Mutations in a minibinder against ketosteroid isomerase

The target was a ketosteroid isomerase from Actinomycetota, with this sequence: MDLSPEHDQLIDRLITAIQAADTEGVRAIYAPDARIWHNFDEREQTVDENLATLLDLHRRATGITYTEIQRYDAPGGCIEQHVLVGQAKGGPLRIPAMIRFWITDGRITRLEEYLDTRQALVMYTG

The starting binder, 66 residues long, read: GYPDEEQLAVDRAGLDDVLFVLRIYRQFVAGDPGNQEYRADLAAVQALERSLRAEIAELERRIAAQ

Computed backbone of the complex, before any changes:
């Protein structure tokens, strides 16, 4: 099945808002009760917790940019494969990742992100 | 929210991630105890933990005094 143009446009708006640290823009894309999960973390973040994580990311790295983006249709939403790049005190940041999105009524209801945390350690050791 | 409350949320999110990173570096040091780079990295992350906890405690005091 082909990727929905609506889903494609929604995730474009999401990554643009994330790159800009635009918490209002990100909040508008999440359902109010959305859950955000990462593969190496035992907790599921609420929207407010995820927005705090976004602001912390921009505190630890500059030039946050999503590159090498590929998107695929998936049941109930879509998948994005990308490389997050930036500059951290410990050195250049380069994190290949995959995110599975669930989307209902034009809003993200859940996302699950898979990444190797070793590639993020430069944000903490500079 | 209010500036102090927003900063507190950001610091708490940062501390959660730092605690996860500490677990990683404690495992690295345990697996290779003579590795001076791992020990230096662990010390740097421990310093970051202390700084975040101190900032969180100060923000909590300011918010409680409002």
């Amino acid at each position: 099945m082909d990727l929905s143009p609506e889903h494609d446009q929604l995730i474009d708006r999401l990554i643009t808002a994330i790159q800009a640290a635009d918490t209002e823009g990100v909040r508008a894309i999440y359902a109010p009760d959305a859950r955000i999960w990462h593969n190496f973390d035992e907790r599921e973040q609420t929207v407010d917790e995820n927005l705090a994580t976004l602001l912390d990311l921009h505190r630890r790295a500059t030039g946050i940019t999503y590159t090498e983006i590929q998107r695929y249709d998936a049941p109930g939403g879509c998948i994005e494969q990308h490389v997050l790049v930036g500059q951290a005190k410990g050195g250049p940041l380069r994190i290949p990742a995959m995110i599975r999105f669930w989307i209902t009524d034009g809003r993200i209801t859940r996302l699950e992100e898979y990444l190797d945390t070793r590639q993020a350690l430069v944000m903490y050791t500079g | 929210g209010y500036p102090d409350e927003e900063q507190l949320a950001v610091d708490r999110a940062g501390l959660d991630d730092v605690l996860f990173v500490l677990r990683i570096y404690r495992q690295f040091v345990a697996g290779d105890p003579g590795n001076q780079e791992y020990r230096a990295d662990l010390a740097a992350v421990q310093a970051l933990e202390r700084s975040l906890r101190a900032e969180i405690a100060e923000l909590e005091r300011r918010i409680a005094a409002q």

Let us begin with the site. One helical stretch of the target presented Ala52, Leu55, Asp56, Arg59 and Arg60, and another presented Thr117, Arg118, Leu121 and Tyr124. Loops supplied Phe40, Asp41, Arg43, Lys89 and the end of the chain, Thr125 and Gly126. The binder laid its first helix across this mixed hydrophobic and charged surface, while its second helix approached the target's tail. All structures and effects on binding described here were computed with a model, and none was measured.

Trial 1. We start with p.Asp16Asn, in the binder's first helix, where the aspartate formed a salt bridge with target Arg43. Predicted affinity rose, and the variant became the running best. The neutral asparagine only grazed Arg43. Giving up a salt bridge would ordinarily be a cost, so the contacts did not explain the gain.

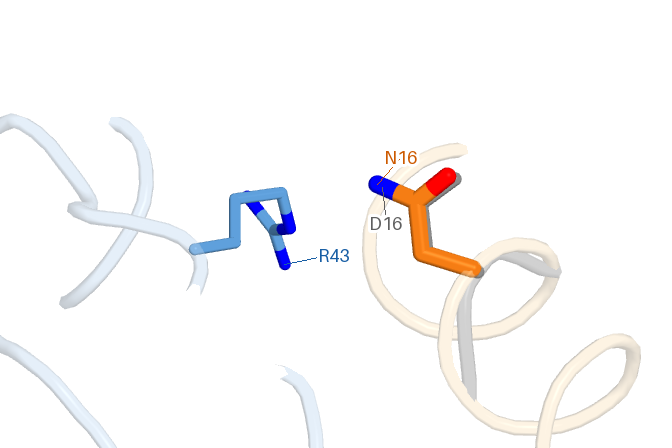
The mutation p.Asp16Asn beside target Arg43, with the old side chain gray, the new one orange and the target's residues blue, as in every close-up. These views use one predicted model apiece and draw its polar contacts as dashes; the description keeps to bonds found in a majority of the models.

Trial 2. One residue along, p.Asp17Gln replaced an aspartate that rested against target Tyr124, close to the like charges of target Asp41 and Asp56. The ranking hardly moved, and Asp17 stayed. Glutamine kept the tyrosine contact without the negative charge, which suggested that the apparent repulsion had cost little.

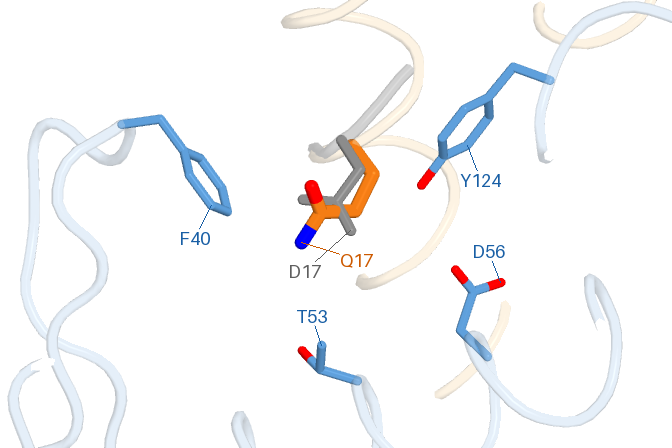
Binder p.Asp17Gln with target Phe40, Thr53, Asp56 and Tyr124.

Trial 3. The pair p.Asn16Phe/p.Phe28Trp enlarged two first-helix residues: Asn16, which brushed target Arg43, and Phe28, which lay against target Arg118 and Leu121. This variant ranked far lower and was dropped. It could not be placed reliably on the target, so there were no new contacts to interpret, and either mutation could have been responsible.

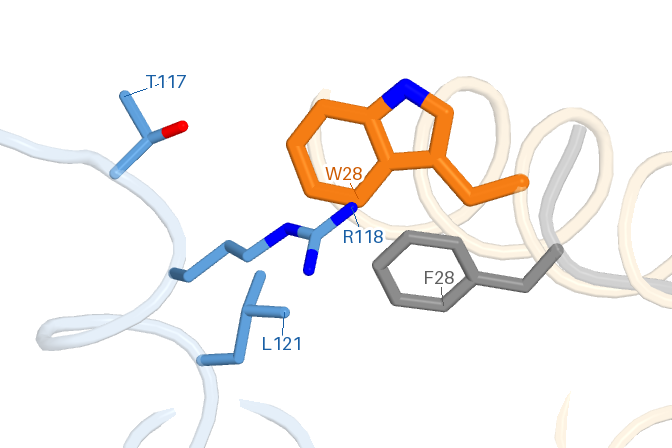
Binder p.Phe28Trp, laid onto the earlier design's pose, with target Thr117, Arg118 and Leu121.

Trial 4. In p.Glu6Asp/p.Val18Met, again on the first helix, the glutamate had touched target Leu55 and the valine target Tyr124. Predicted affinity fell sharply, and neither mutation was kept. Asp6 made no lasting contact, Met18 still met Tyr124, and binder Asp17 lost its contact with that ring. The longer methionine may have disturbed the local packing, but its effect could not be separated from the shortening at position 6.

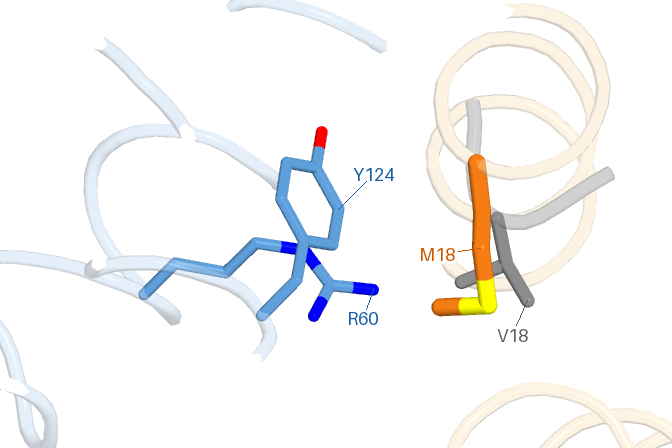
Binder p.Val18Met with target Arg60 and Tyr124.

Trial 5. On the second helix, p.Ala44Glu changed an alanine that had no consistent contact with the target. The calculation favored it, and Glu44 joined Asn16 in the running best. The glutamate formed a salt bridge with target Lys89, leaned on Thr125 and hydrogen-bonded to the backbone of Gly126. Elsewhere, binder Tyr25 gained a hydrogen bond to Thr125, while binder Asp17 came away from Tyr124. A long acidic side chain probably helped by reaching polar partners that alanine could not.

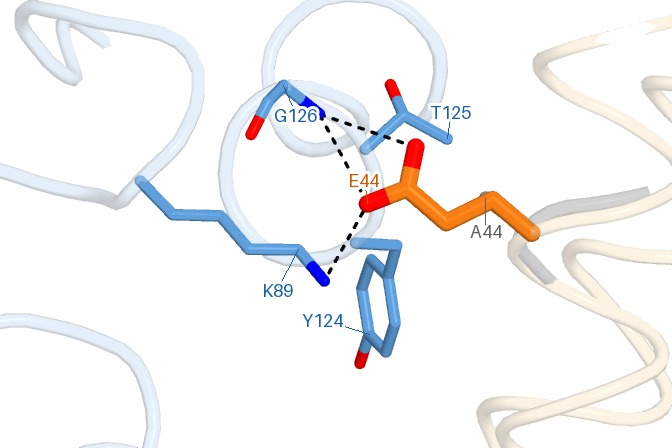
Binder p.Ala44Glu with target Lys89, Tyr124, Thr125 and Gly126.

Trial 6. With p.Asp17Ser, a small neutral residue replaced the first-helix aspartate near target Asp56. Predicted affinity was essentially unchanged, so the running best stood. Serine touched target Tyr124, but, as with glutamine, removing the charge brought no evident benefit.

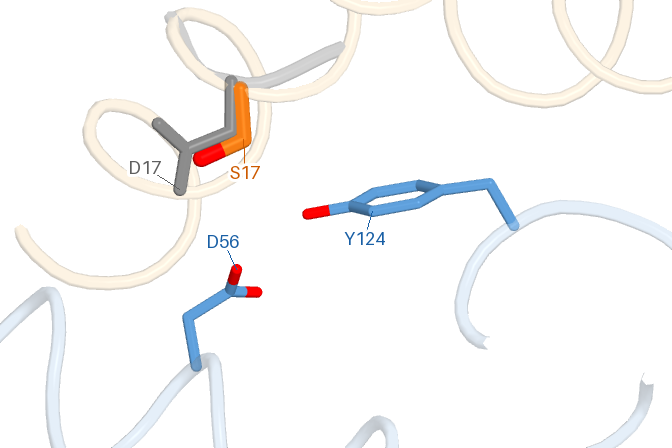
Binder p.Asp17Ser with target Asp56 and Tyr124.

Trial 7. Next, p.Phe28Trp/p.Leu48Trp put a tryptophan on each helix. Phe28 had packed against target Arg118 and Leu121, and Leu48 had only skimmed target Arg60 and Tyr124. The pair was strongly disfavored by the calculation and was discarded. Trp28 kept the same partners, and Trp48 added a hydrogen bond to the backbone of Tyr124, so the contacts offered no clear cause. Both variants carrying Trp28 had now fared badly, which cast suspicion on its bulk, although neither tested it alone.

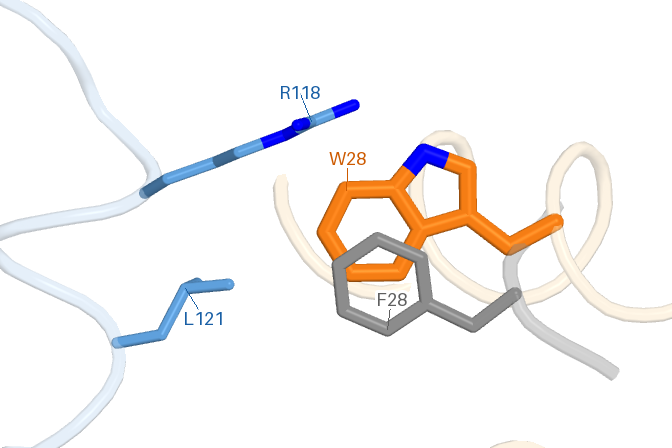
Binder p.Phe28Trp with target Arg118 and Leu121.

Trial 8. The mutation p.Asn16Arg introduced a positive charge where the binder's asparagine lightly touched target Arg43. It ranked about level with the running best, which retained Asn16. The two arginines lay against each other despite their like charges. Added packing may have offset the repulsion, or charge pairing may simply have mattered little here.

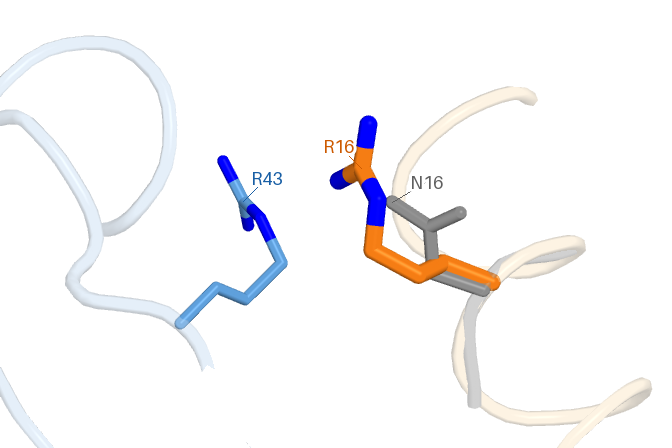
Binder p.Asn16Arg with target Arg43.

Trial 9. Consider p.Ala13Asp, at a first-helix alanine that sat against target Ala52. It was expected to reduce affinity greatly and was not carried forward. The model found no dependable arrangement for the complex, leaving only an inference: a spot that suited a methyl group probably had trouble accommodating a larger, charged carboxylate.

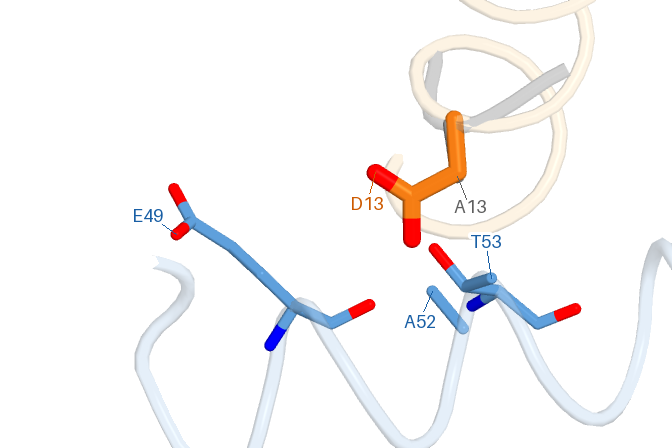
Binder p.Ala13Asp, laid onto the earlier design's pose, with target Glu49, Ala52 and Thr53.

Trial 10. About a helical turn earlier, p.Val10His replaced a valine nestled against target Ala52, Leu55 and Asp56. Predicted affinity fell steeply, and the valine was retained. The binding geometry was too uncertain to yield contacts. Most likely the broader, more polar ring fitted poorly where a compact hydrophobic side chain had been.

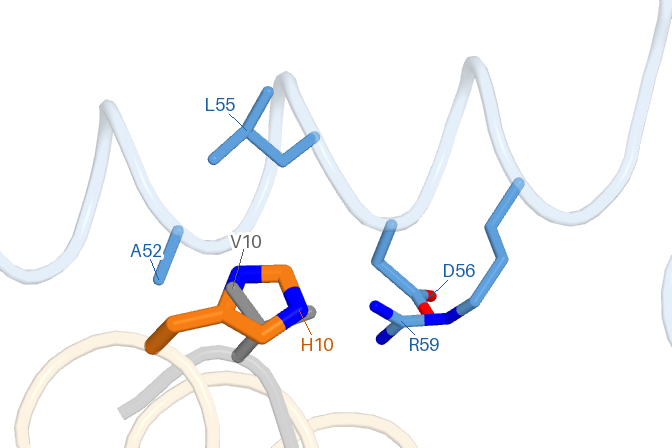
Binder p.Val10His with target Ala52, Leu55, Asp56 and Arg59.

Trial 11. Back on the second helix, p.Glu44Ile exchanged the glutamate that engaged target Lys89, Thr125 and Gly126 for a hydrophobic residue. The variant ranked far below the running best, so Glu44 remained. Isoleucine still touched Thr125, but the salt bridge and backbone hydrogen bond were gone, as was the hydrogen bond from binder Tyr25 to Thr125. This argued that the value of Glu44 lay mainly in its polar interactions.

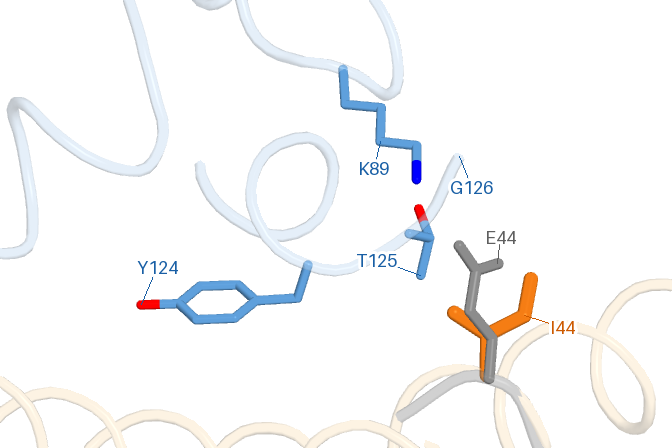
Binder p.Glu44Ile with target Lys89, Tyr124, Thr125 and Gly126.

Trial 12. In p.Val10Gly, the binder side chain that met target Ala52, Leu55 and Asp56 was removed altogether. The calculation heavily disfavored this, and it was set aside. Glycine made only glancing contact with target Ala52, Asp56 and Arg59. Lost packing was a likely cause, perhaps compounded by glycine's tendency to destabilize helices. Together with the histidine result, this pointed to a need for modest hydrophobic bulk.

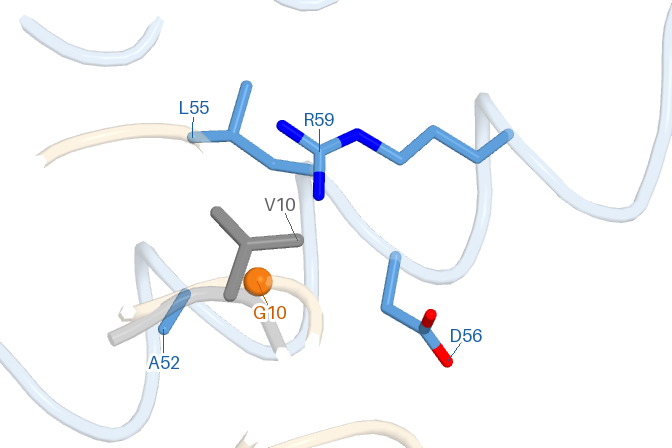
Binder p.Val10Gly with target Ala52, Leu55, Asp56 and Arg59.

Trial 13. The pair p.Ala13Tyr/p.Leu52Gln altered the first-helix alanine facing target Ala52 and a second-helix leucine at the fringe of target Arg59 and Arg60. A large fall in predicted affinity followed, and both mutations were dropped. Tyr13 lay against target Glu49 instead of Ala52, while binder Gln52 hydrogen-bonded to Arg60. Limited room at position 13 would fit both this and the aspartate result, though Gln52 may have contributed.

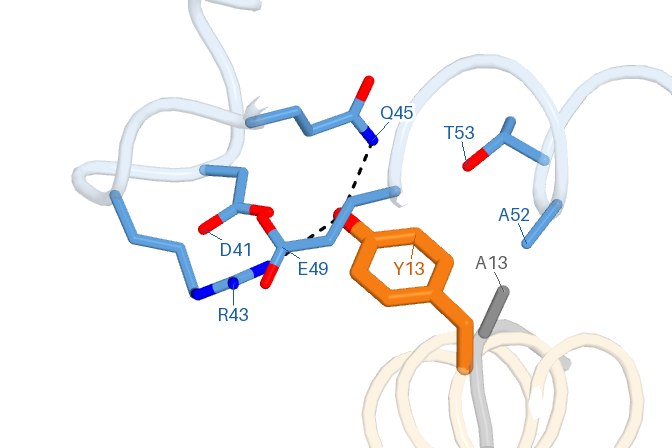
Binder p.Ala13Tyr with target Asp41, Arg43, Gln45, Glu49, Ala52 and Thr53.

Trial 14. With p.Glu6Thr/p.Phe20Val, two first-helix side chains became smaller. Glu6 had rested on target Leu55, and Phe20 on target Phe40 and Thr117. The variant ranked higher, and both mutations entered the running best. Thr6 scarcely reached Leu55, and Val20 kept the contact with Phe40 but not Thr117. Reduced contact did not itself explain a gain. Valine may have let the helix seat more comfortably, but neither mutation could be credited alone.

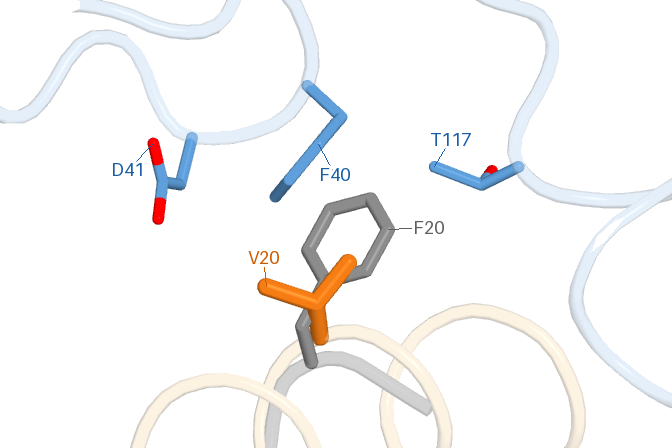
Binder p.Phe20Val with target Phe40, Asp41 and Thr117.

Trial 15. Then p.Thr6Phe placed an aromatic ring where the binder's threonine just brushed target Leu55. Predicted affinity fell, so Thr6 stayed. Phenylalanine did pack against Leu55, but Tyr2, in the binder's opening loop, lost its own contact with that leucine. The two rings may have competed for the same small patch.

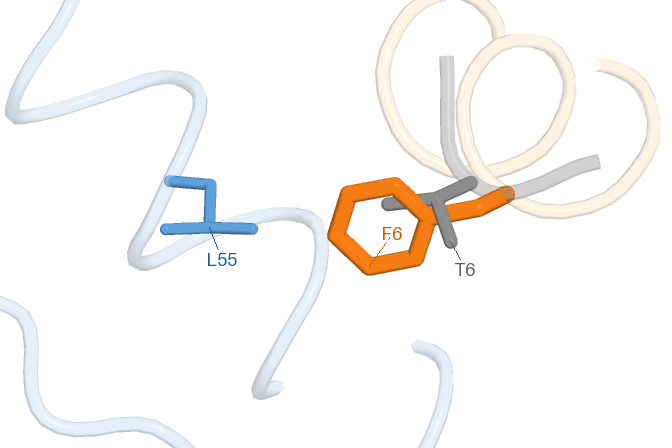
Binder p.Thr6Phe with target Leu55.

Trial 16. The mutation p.Asp17Leu put a hydrophobic residue in place of the binder aspartate near target Asp41 and Asp56. The calculation showed no real preference, and it was not adopted. Leucine reached target Phe40, and binder Asn16 settled against target Arg43. With glutamine, serine and leucine all making little difference, position 17 appeared tolerant.

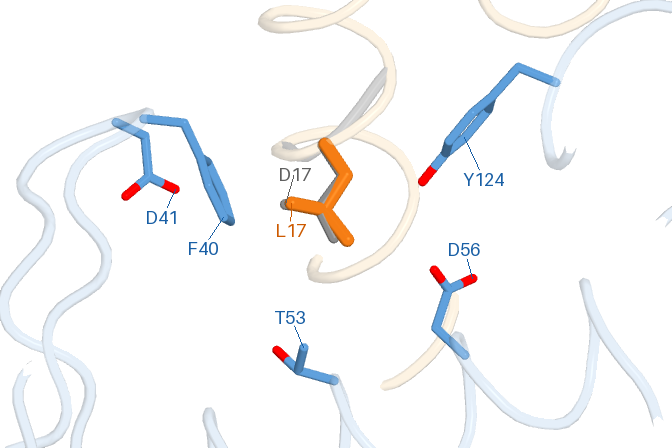
Binder p.Asp17Leu with target Phe40, Asp41, Thr53, Asp56 and Tyr124.

Trial 17. In p.Asp11Thr/p.Glu44Lys, an acid was replaced on each helix. Asp11 had formed a salt bridge with target Arg59, and Glu44 one with target Lys89, alongside its contacts with Thr125 and Gly126. The pair was expected to reduce affinity and was not kept. Thr11 hardly touched Arg59. Lys44 lay against Thr125 and hydrogen-bonded to its backbone, while binder Tyr25 lost its hydrogen bond there. Binder Asp17 and Leu48 gained packing against target Tyr124. The lost salt bridges plausibly outweighed these additions, though each mutation's share was unknown.

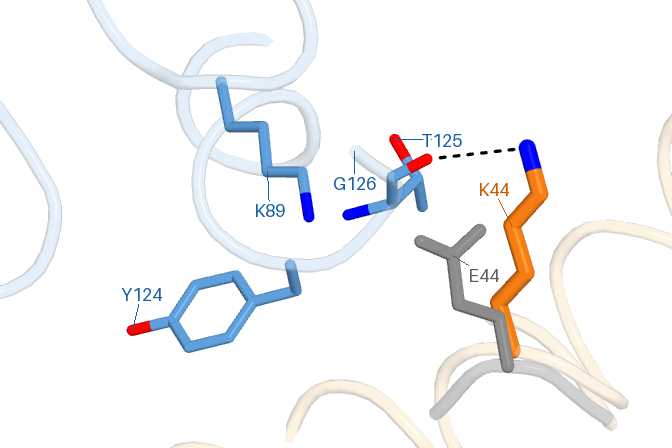
Binder p.Glu44Lys with target Lys89, Tyr124, Thr125 and Gly126.

Trial 18. In the binder's opening loop, p.Tyr2Trp enlarged the ring resting on target Leu55. Predicted affinity held about steady, and Tyr2 was retained. Tryptophan touched the same leucine, suggesting that either aromatic residue could cover it.

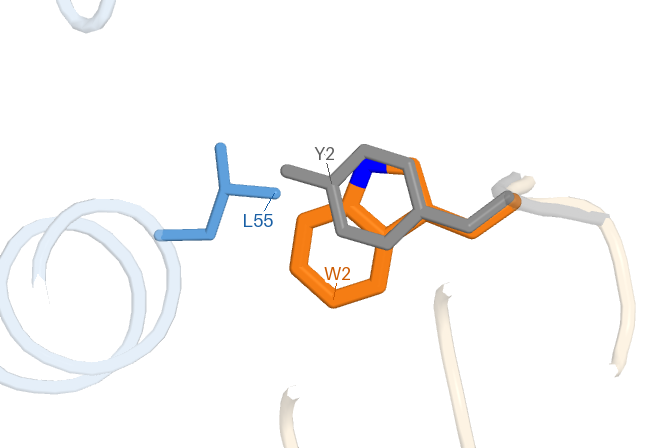
Binder p.Tyr2Trp with target Leu55.

Trial 19. The pair p.Leu22Gln/p.Leu48Glu replaced a first-helix leucine with no persistent target contact and a second-helix leucine that grazed target Arg60 and Tyr124. It ranked alongside the running best, which stayed as it was. Gln22 likewise found no regular partner, whereas Glu48 formed a salt bridge with Arg60. That bridge may have been worth little, or its benefit may have been cancelled by the loss of either leucine.

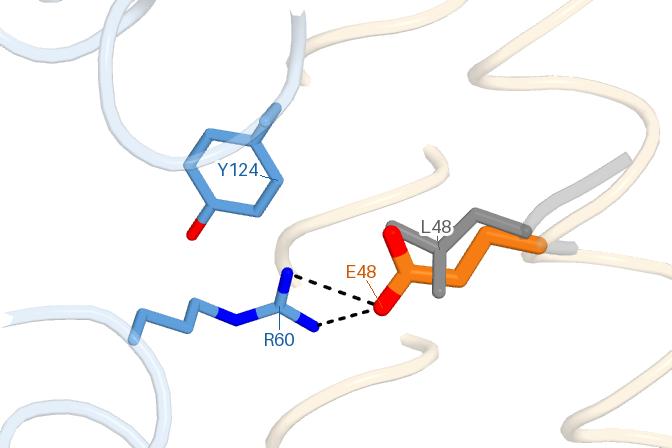
Binder p.Leu48Glu with target Arg60 and Tyr124.

The best design overall was therefore the one from trial 14, carrying p.Glu6Thr/p.Asp16Asn/p.Phe20Val/p.Ala44Glu. It ranked far higher than the start, and its interface was predicted with confidence.

Its sequence was: GYPDETQLAVDRAGLNDVLVVLRIYRQFVAGDPGNQEYRADLAEVQALERSLRAEIAELERRIAAQ

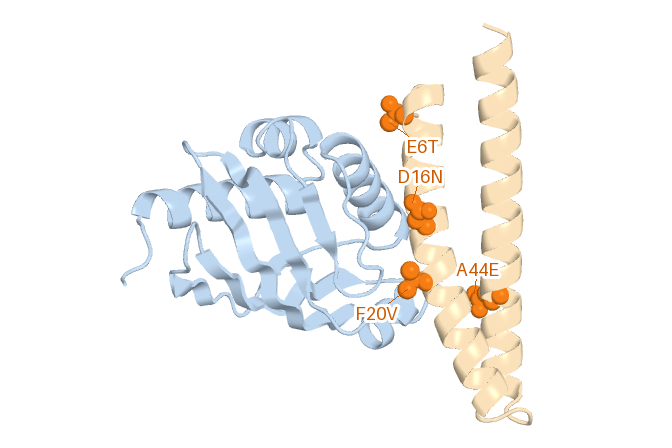
The whole final complex, with the target pale blue, the binder pale orange and the side chains that differ from the start as orange spheres.

So what did this target want from a binder? The predictions favored a closely fitting, largely hydrophobic first helix. Compact Val10 and small Ala13 sat against the target helix around Ala52, and an aromatic residue at binder position 2 covered target Leu55. Further along, binder Val18, Val21, Ile24, Tyr25 and Phe28 covered the target surface formed by Arg118, Leu121, Tyr124 and Thr125, although none of these was mutated alone. Binder Thr6 and Val20 were favored as a pair, with the valine against target Phe40.

Among polar residues, the clearest predicted preference was for glutamate at binder position 44, reaching target Lys89 and the end of the chain. Keeping binder Asp11 opposite target Arg59 had less direct support. Binder position 16 did better with asparagine than aspartate, and position 17 accepted varied chemistry.

The calculation disfavored glycine or histidine at binder position 10, aspartate at 13, phenylalanine at 6 and isoleucine at 44. Paired mutations also gave reason for caution with Asp6, Tyr13, Met18, Trp28 and Lys44. Close fit seemed a better guide than added bulk, and a modelled salt bridge was no guarantee of higher predicted affinity.